# A nanobody against an Actinomycetes carrier domain-containing protein

A lone tryptophan ended the chain of the target, a carrier domain-containing protein from Actinomycetes. It shared the binding site with a helix rich in leucine and glutamate, a short strand and the loop after it. Nobody measured binding here; all structures and outcomes came from a prediction model.

Target sequence: MTAPEAQVDTELRPRVVEAMTEVIARLSERDGPVTEDMDMADELGLSSSLGLELLLEVEERLGVQIDVENMRTDELRTVGQLATFIASHCRPW

Starting nanobody: QLQLVESGGGLVQAGGSMRLSCAASRNSPITRMGWHRQAPGKQRELVAKISRTMTKYADSVKGRFTISRDNTKNTVYLQMNSLKVEDTAVYYCAAFSLGSLTQYWGQGTQVTVSS

Residues were numbered sequentially along each chain, without an antibody scheme. Each round edited the best design so far in its binding loops, CDR1 to CDR3.

## The target's leucines, strand and tryptophan

Round 1 changed CDR3 leucine 98, which rested against target Leu52, to threonine. If this edit was made, binding was likely to be poorer, so it was dropped. The variant could not be placed reliably on the target. A smaller, more polar side chain probably covered the helix's greasy surface less well.

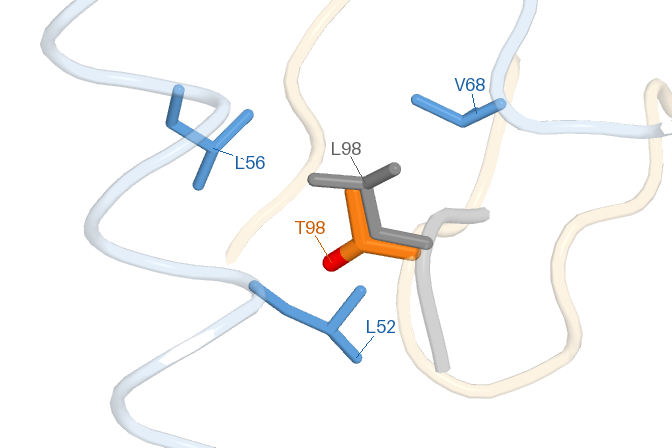
Leucine 98 to threonine, with the old side chain gray, the new one orange and target Leu52, Leu56 and Val68 blue. Only one of the repeated predictions is pictured each time, with dashes for its possible hydrogen bonds; only those that persist from model to model count as bonds in the text.

Round 2 changed arginine 32 to tyrosine and methionine 54 to arginine. In CDR1, Arg32 had formed a salt bridge with target Glu59, hydrogen-bonded to the Ile66 backbone and leaned on Gln65 and Trp93. In CDR2, Met54 had touched target Glu60, Gly63 and Trp93. With both edits in place, predicted binding fell, and neither was kept. No dependable pose emerged; either the lost charge pair or the new charge at a packing position could have been responsible.

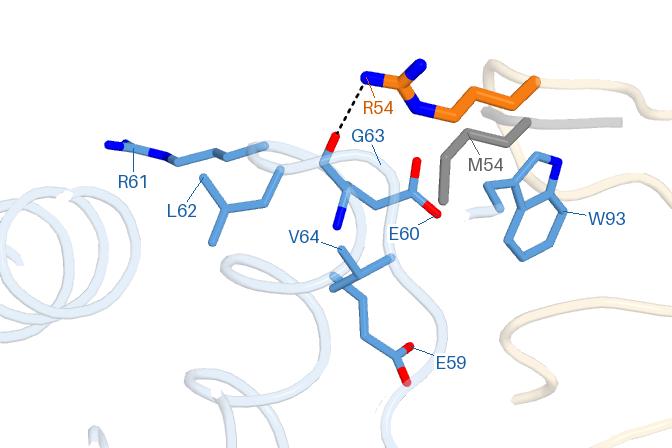
Methionine 54 to arginine, near target Glu60, Gly63 and Trp93.

## The loop beyond the strand and the acidic helix

Round 3 changed CDR3 leucine 101, which grazed target Val68 and Glu69, to glycine. This made predicted binding stronger and was carried forward. Gly101 only brushed Val68, but binder Arg52 gained a salt bridge with target Glu60, and both it and Thr53 packed against that glutamate. Binder Lys49 lost its hydrogen bond to target Gln65. Removing little-used bulk may have let CDR2 settle closer to the helix.

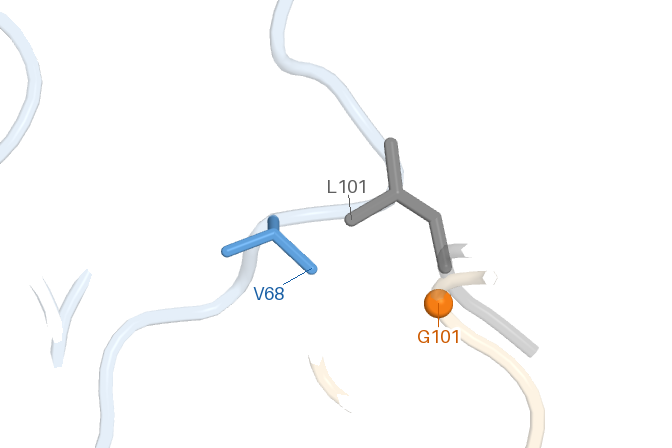
Leucine 101 to glycine, beside target Val68.

Round 4 changed isoleucine 50 to valine and arginine 52 to tyrosine in CDR2. Ile50 had scarcely reached target Trp93, whereas Arg52 had formed salt bridges with target Glu53 and Glu60. The prediction marked the pair a heavy loser for binding, and it was discarded. No credible pose was found. Losing a positive charge beside the acidic helix seemed the likelier cause, though neither edit was tested alone.

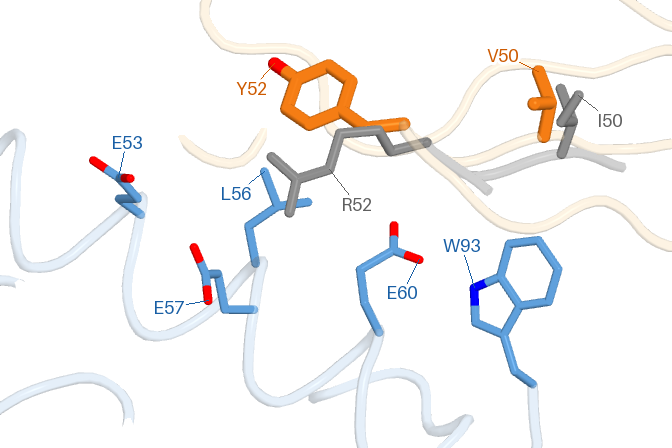
Arginine 52 to tyrosine and isoleucine 50 to valine, with target Glu53, Glu60 and Trp93.

Round 5 changed CDR3 phenylalanine 96, which lay against target Val68, to isoleucine. The variant was logged as likely much looser than the best design so far, and phenylalanine stayed. Its placement was uncertain. Since isoleucine is also hydrophobic, the ring's reach and flat shape probably mattered.

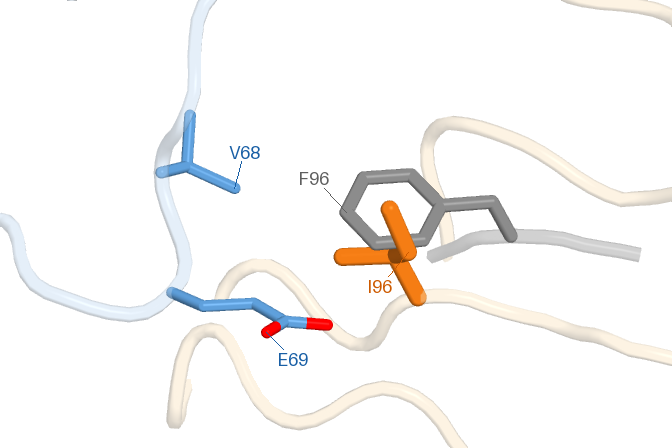
Phenylalanine 96 to isoleucine, near target Val68 and Glu69.

Round 6 changed CDR2 threonine 53 to glutamate. The threonine had nestled against target Glu60, hydrogen-bonding through both side chain and backbone. If glutamate took its place, binding was expected to be poorer, so the edit was rejected. Glu53 of the binder sat close to Glu60, and binder Arg52 lost its salt bridge with target Glu53. Trading a hydrogen-bond donor for a repelling charge plausibly explained the loss.

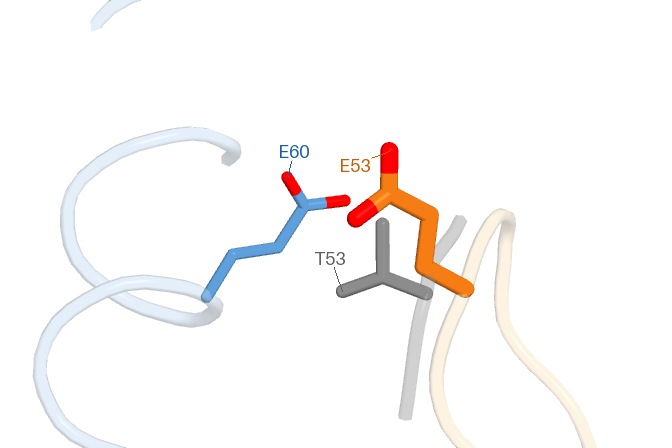
Threonine 53 to glutamate, beside target Glu60.

## From the tryptophan across to the helix

Round 7 changed CDR2 lysine 49, which lay against target Trp93, to isoleucine. This made predicted binding far weaker and was not kept. The model found no convincing pose. Lysine's long, flexible chain can lie along an aromatic ring and offer it a positive charge, which a short, branched residue presumably could not replace.

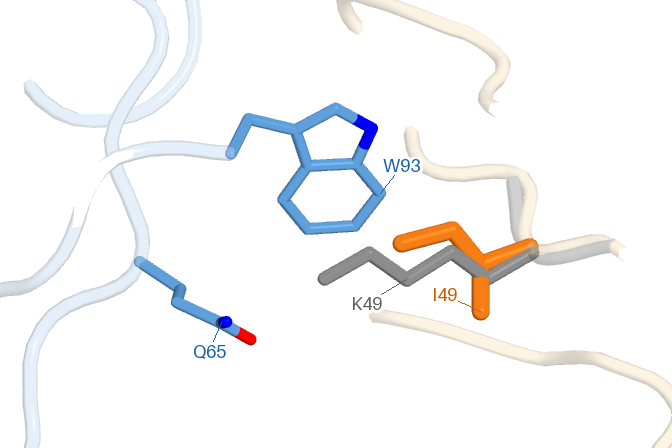
Lysine 49 to isoleucine, overlaid on the earlier pose with target Gln65 and Trp93.

Round 8 changed CDR1 threonine 31, which touched target Leu56, to serine. The edit counted as roughly neutral for predicted binding, and threonine stayed. Ser31 only skimmed target Leu56 and Glu59. Binder Lys49 regained its hydrogen bond to target Gln65, while target Glu60 lost its salt bridge with Arg52 and its packing with Thr53. These shifts may have offset each other.

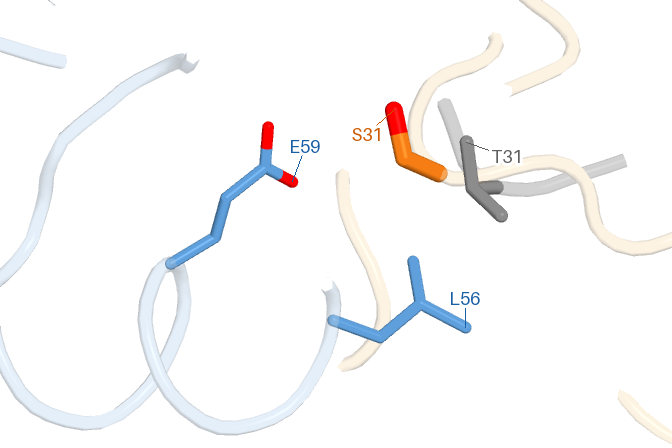
Threonine 31 to serine, near target Leu56 and Glu59.

Round 9 changed methionine 54 to leucine, phenylalanine 96 to tyrosine and glycine 99 to valine. On the target, the methionine had contacted Glu60, Gly63 and Trp93, the phenylalanine Val68, and the glycine, faintly, Leu52. The variant came out likely tighter than the best design so far, and all three edits were retained.

Leu54 still packed against target Glu60 and Trp93, Tyr96 added a hydrogen bond to the backbone of target Val68, and Val99 found no steady partner. Binder Pro29 now met target Leu52, and binder Arg32 gained a salt bridge with target Asp67 while nearing the like-charged Arg91. The tyrosine hydroxyl could have helped, but no edit's share was isolated.

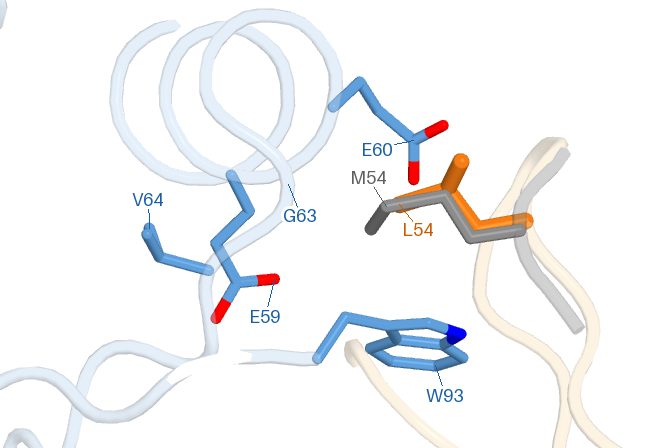
Methionine 54 to leucine, with target Glu60, Gly63 and Trp93.

## The acidic residues facing CDR1 and CDR2

Round 10 changed arginine 52 to histidine. The arginine had by then paired with target Glu53 and Glu57 and lay against Glu60. With histidine substituted, binding was likely to be far poorer, so arginine stayed. His52 preserved the packing and backbone hydrogen bond with Glu60 but lost the salt bridges. Shorter and mostly uncharged, it apparently lacked what those glutamates required.

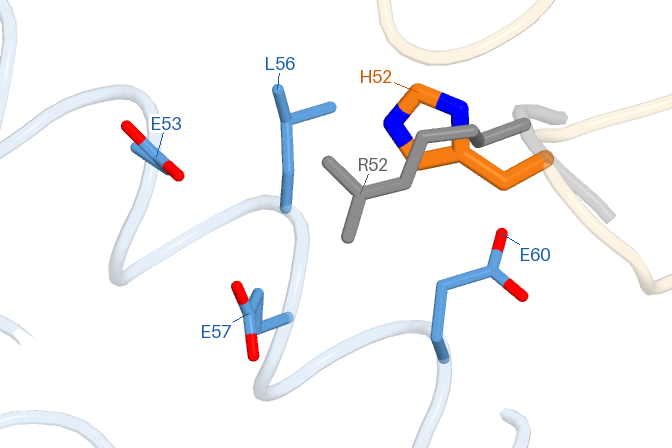
Arginine 52 to histidine, facing target Glu53, Glu57 and Glu60.

Round 11 changed arginine 32 to tyrosine, serine 51 to glycine and threonine 55 to isoleucine. Arg32 had bridged target Glu59 and Asp67; in CDR2, Ser51 had hydrogen-bonded to target Glu60 and touched Trp93, to which the Thr55 backbone was bonded. With these edits in place, computed binding fell sharply, and all were dropped. No reliable pose remained. Stripping partners from the target's acidic groups was a plausible cause, though the edits could not be separated.

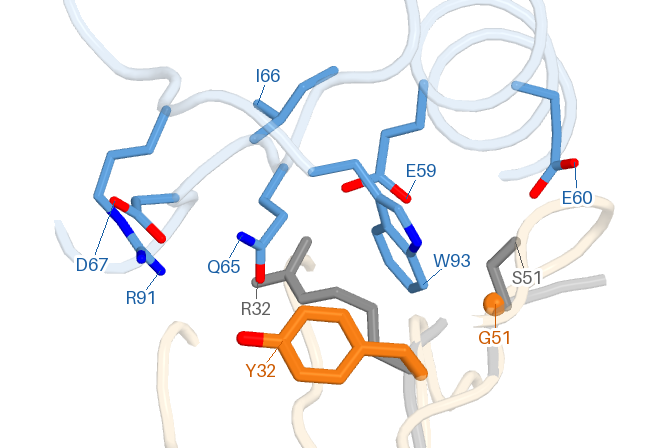
Arginine 32 to tyrosine and serine 51 to glycine, overlaid on the earlier pose with target Glu59, Glu60, Asp67 and Trp93.

Round 12 changed proline 29 to alanine, arginine 32 to asparagine and arginine 52 to tryptophan. The CDR1 proline had rested on target Leu52, and the arginines had supplied the interface's salt bridges. Together the edits made predicted binding much weaker and were discarded. The variant had no settled placement, probably because neutral residues could not complement so acidic a surface, although no single edit could be blamed.

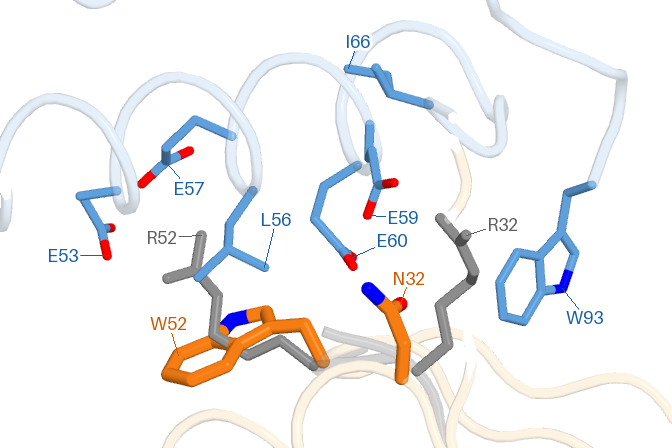
Arginine 32 to asparagine and arginine 52 to tryptophan, overlaid on the earlier pose with target Glu53, Glu57, Glu59 and Glu60.

Round 13 changed leucine 54, which sat against target Glu60 and Trp93, to aspartate. The model rated this a major loser for binding, and leucine stayed. No trustworthy pose resulted. Aspartate likely gave up nonpolar contact with the tryptophan while bringing a negative charge toward the glutamate.

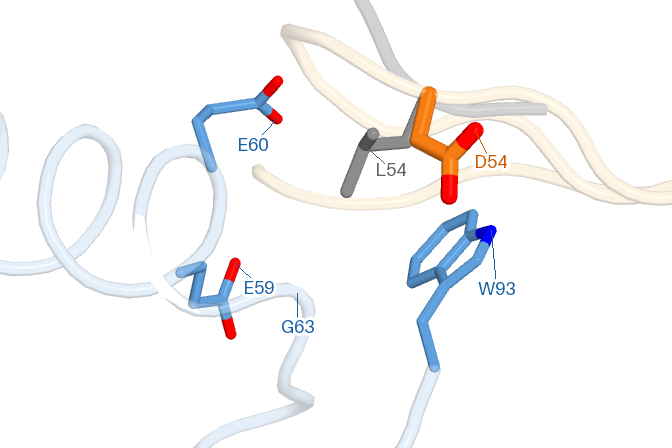
Leucine 54 to aspartate, overlaid on the earlier pose with target Glu60 and Trp93.

## CDR1, CDR3 and the hydrophobic patch

Round 14 changed CDR3 serine 100, which had no lasting target contact, to lysine. The variant registered as likely far looser than the best design so far and was set aside. Its pose was unresolved, and the contacts did not explain the loss.

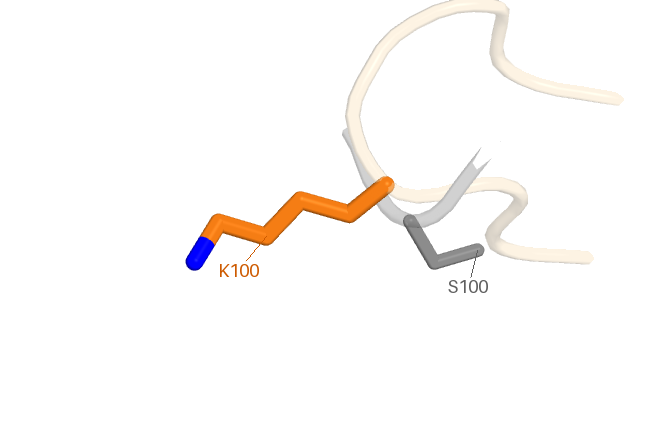
Serine 100 to lysine, with no target residue close enough to draw.

Round 15 again changed threonine 31 to serine, but the threonine now hydrogen-bonded to target Glu59. If the edit was made in this setting, binding was likely to be better, and it was adopted. Ser31 lightly touched target Leu56 and Glu59. Binder Arg32 gained a hydrogen bond to target Gln65, and binder Arg52 packed against Leu56. Binder Lys56 lost its bond to the target's Trp93 backbone, and binder Leu98 left target Leu52. Given round 8, any benefit seemed to depend on how the surrounding residues adjusted.

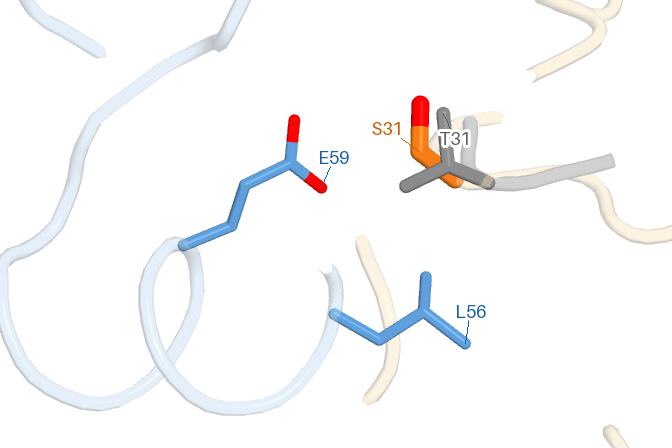
Threonine 31 to serine, beside target Leu56 and Glu59.

Round 16 changed proline 29 to glycine and leucine 98 to phenylalanine. The proline had touched target Leu52, and the leucine target Leu56 and Val68. With both in place, predicted binding rose, and both were kept. Gly29 hardly reached Leu52, but Phe98 spread across target Leu55, Leu56, Glu59, Ile66 and Val68. The ring probably filled the space between helix and strand better, though glycine's flexibility may also have contributed.

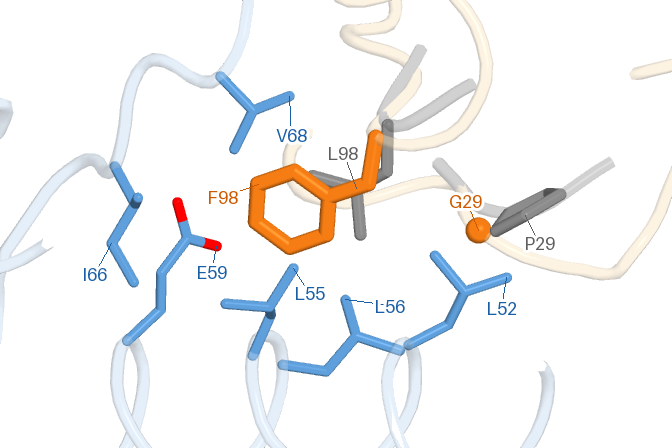
Leucine 98 to phenylalanine and proline 29 to glycine, with target Leu52, Leu55, Leu56, Ile66 and Val68.

Round 17 changed arginine 32 to tyrosine, leucine 54 to glutamate and phenylalanine 98 to leucine. These had respectively bridged target Glu59 and Asp67, touched target Glu60 and Trp93, and covered the hydrophobic patch. The combination made modelled binding far weaker and was rejected. It yielded no dependable pose; lost salt bridges, repulsion from Glu60 and reduced packing could each have played a part.

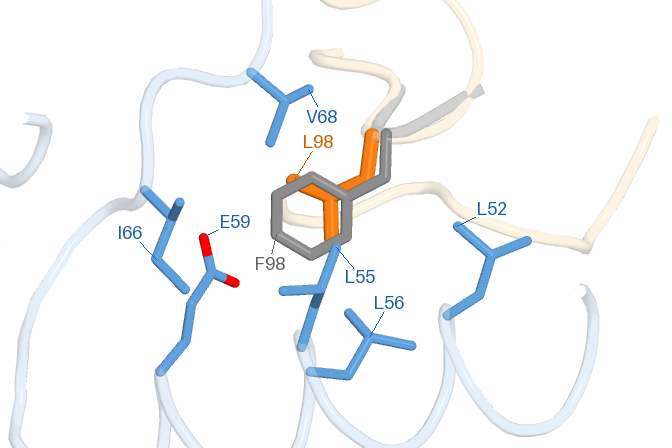
Phenylalanine 98 to leucine, near target Leu55, Leu56, Ile66 and Val68.

## The whole interface

The best design overall came from round 16. It carried proline 29 to glycine, threonine 31 to serine, methionine 54 to leucine, phenylalanine 96 to tyrosine, leucine 98 to phenylalanine, glycine 99 to valine and leucine 101 to glycine. Its predicted binding was far better than the starting nanobody's, with moderate confidence in the modelled interface.

Final nanobody: QLQLVESGGGLVQAGGSMRLSCAASRNSGISRMGWHRQAPGKQRELVAKISRTLTKYADSVKGRFTISRDNTKNTVYLQMNSLKVEDTAVYYCAAYSFVSGTQYWGQGTQVTVSS

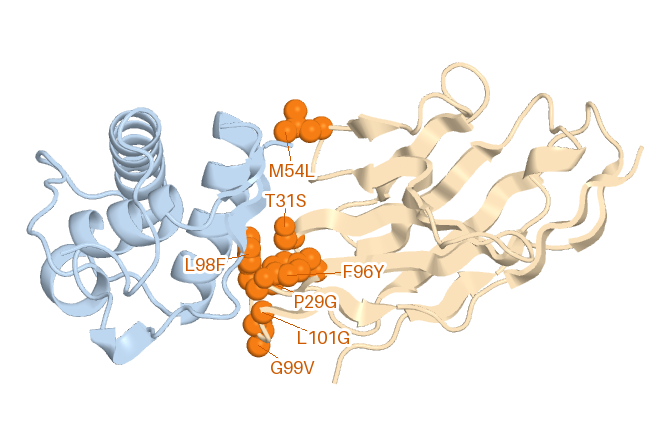
The final complex, with the target pale blue, the binder pale orange and side chains that differ from the start as orange spheres.

The predictions favored a binder with long, positive side chains at specific acidic spots: Arg32 facing target Glu59 and Asp67, and Arg52 facing target Glu53 and Glu57. Target Glu60 suited the binder's small hydroxyl residues, Ser51 and Thr53, while target Trp93 suited Lys49, Lys56 and a nonpolar residue at 54. In CDR3, they favored aromatic rings at 96 and 98, beside target Val68 and the helix leucines, and glycine over leucine at 101.

They disfavored designs that replaced either arginine, put acidic residues at binder positions 53 or 54, or used short, branched side chains at 49, 96 or 98. Positive charge was no general remedy, since lysine at 100 sharply weakened predicted binding.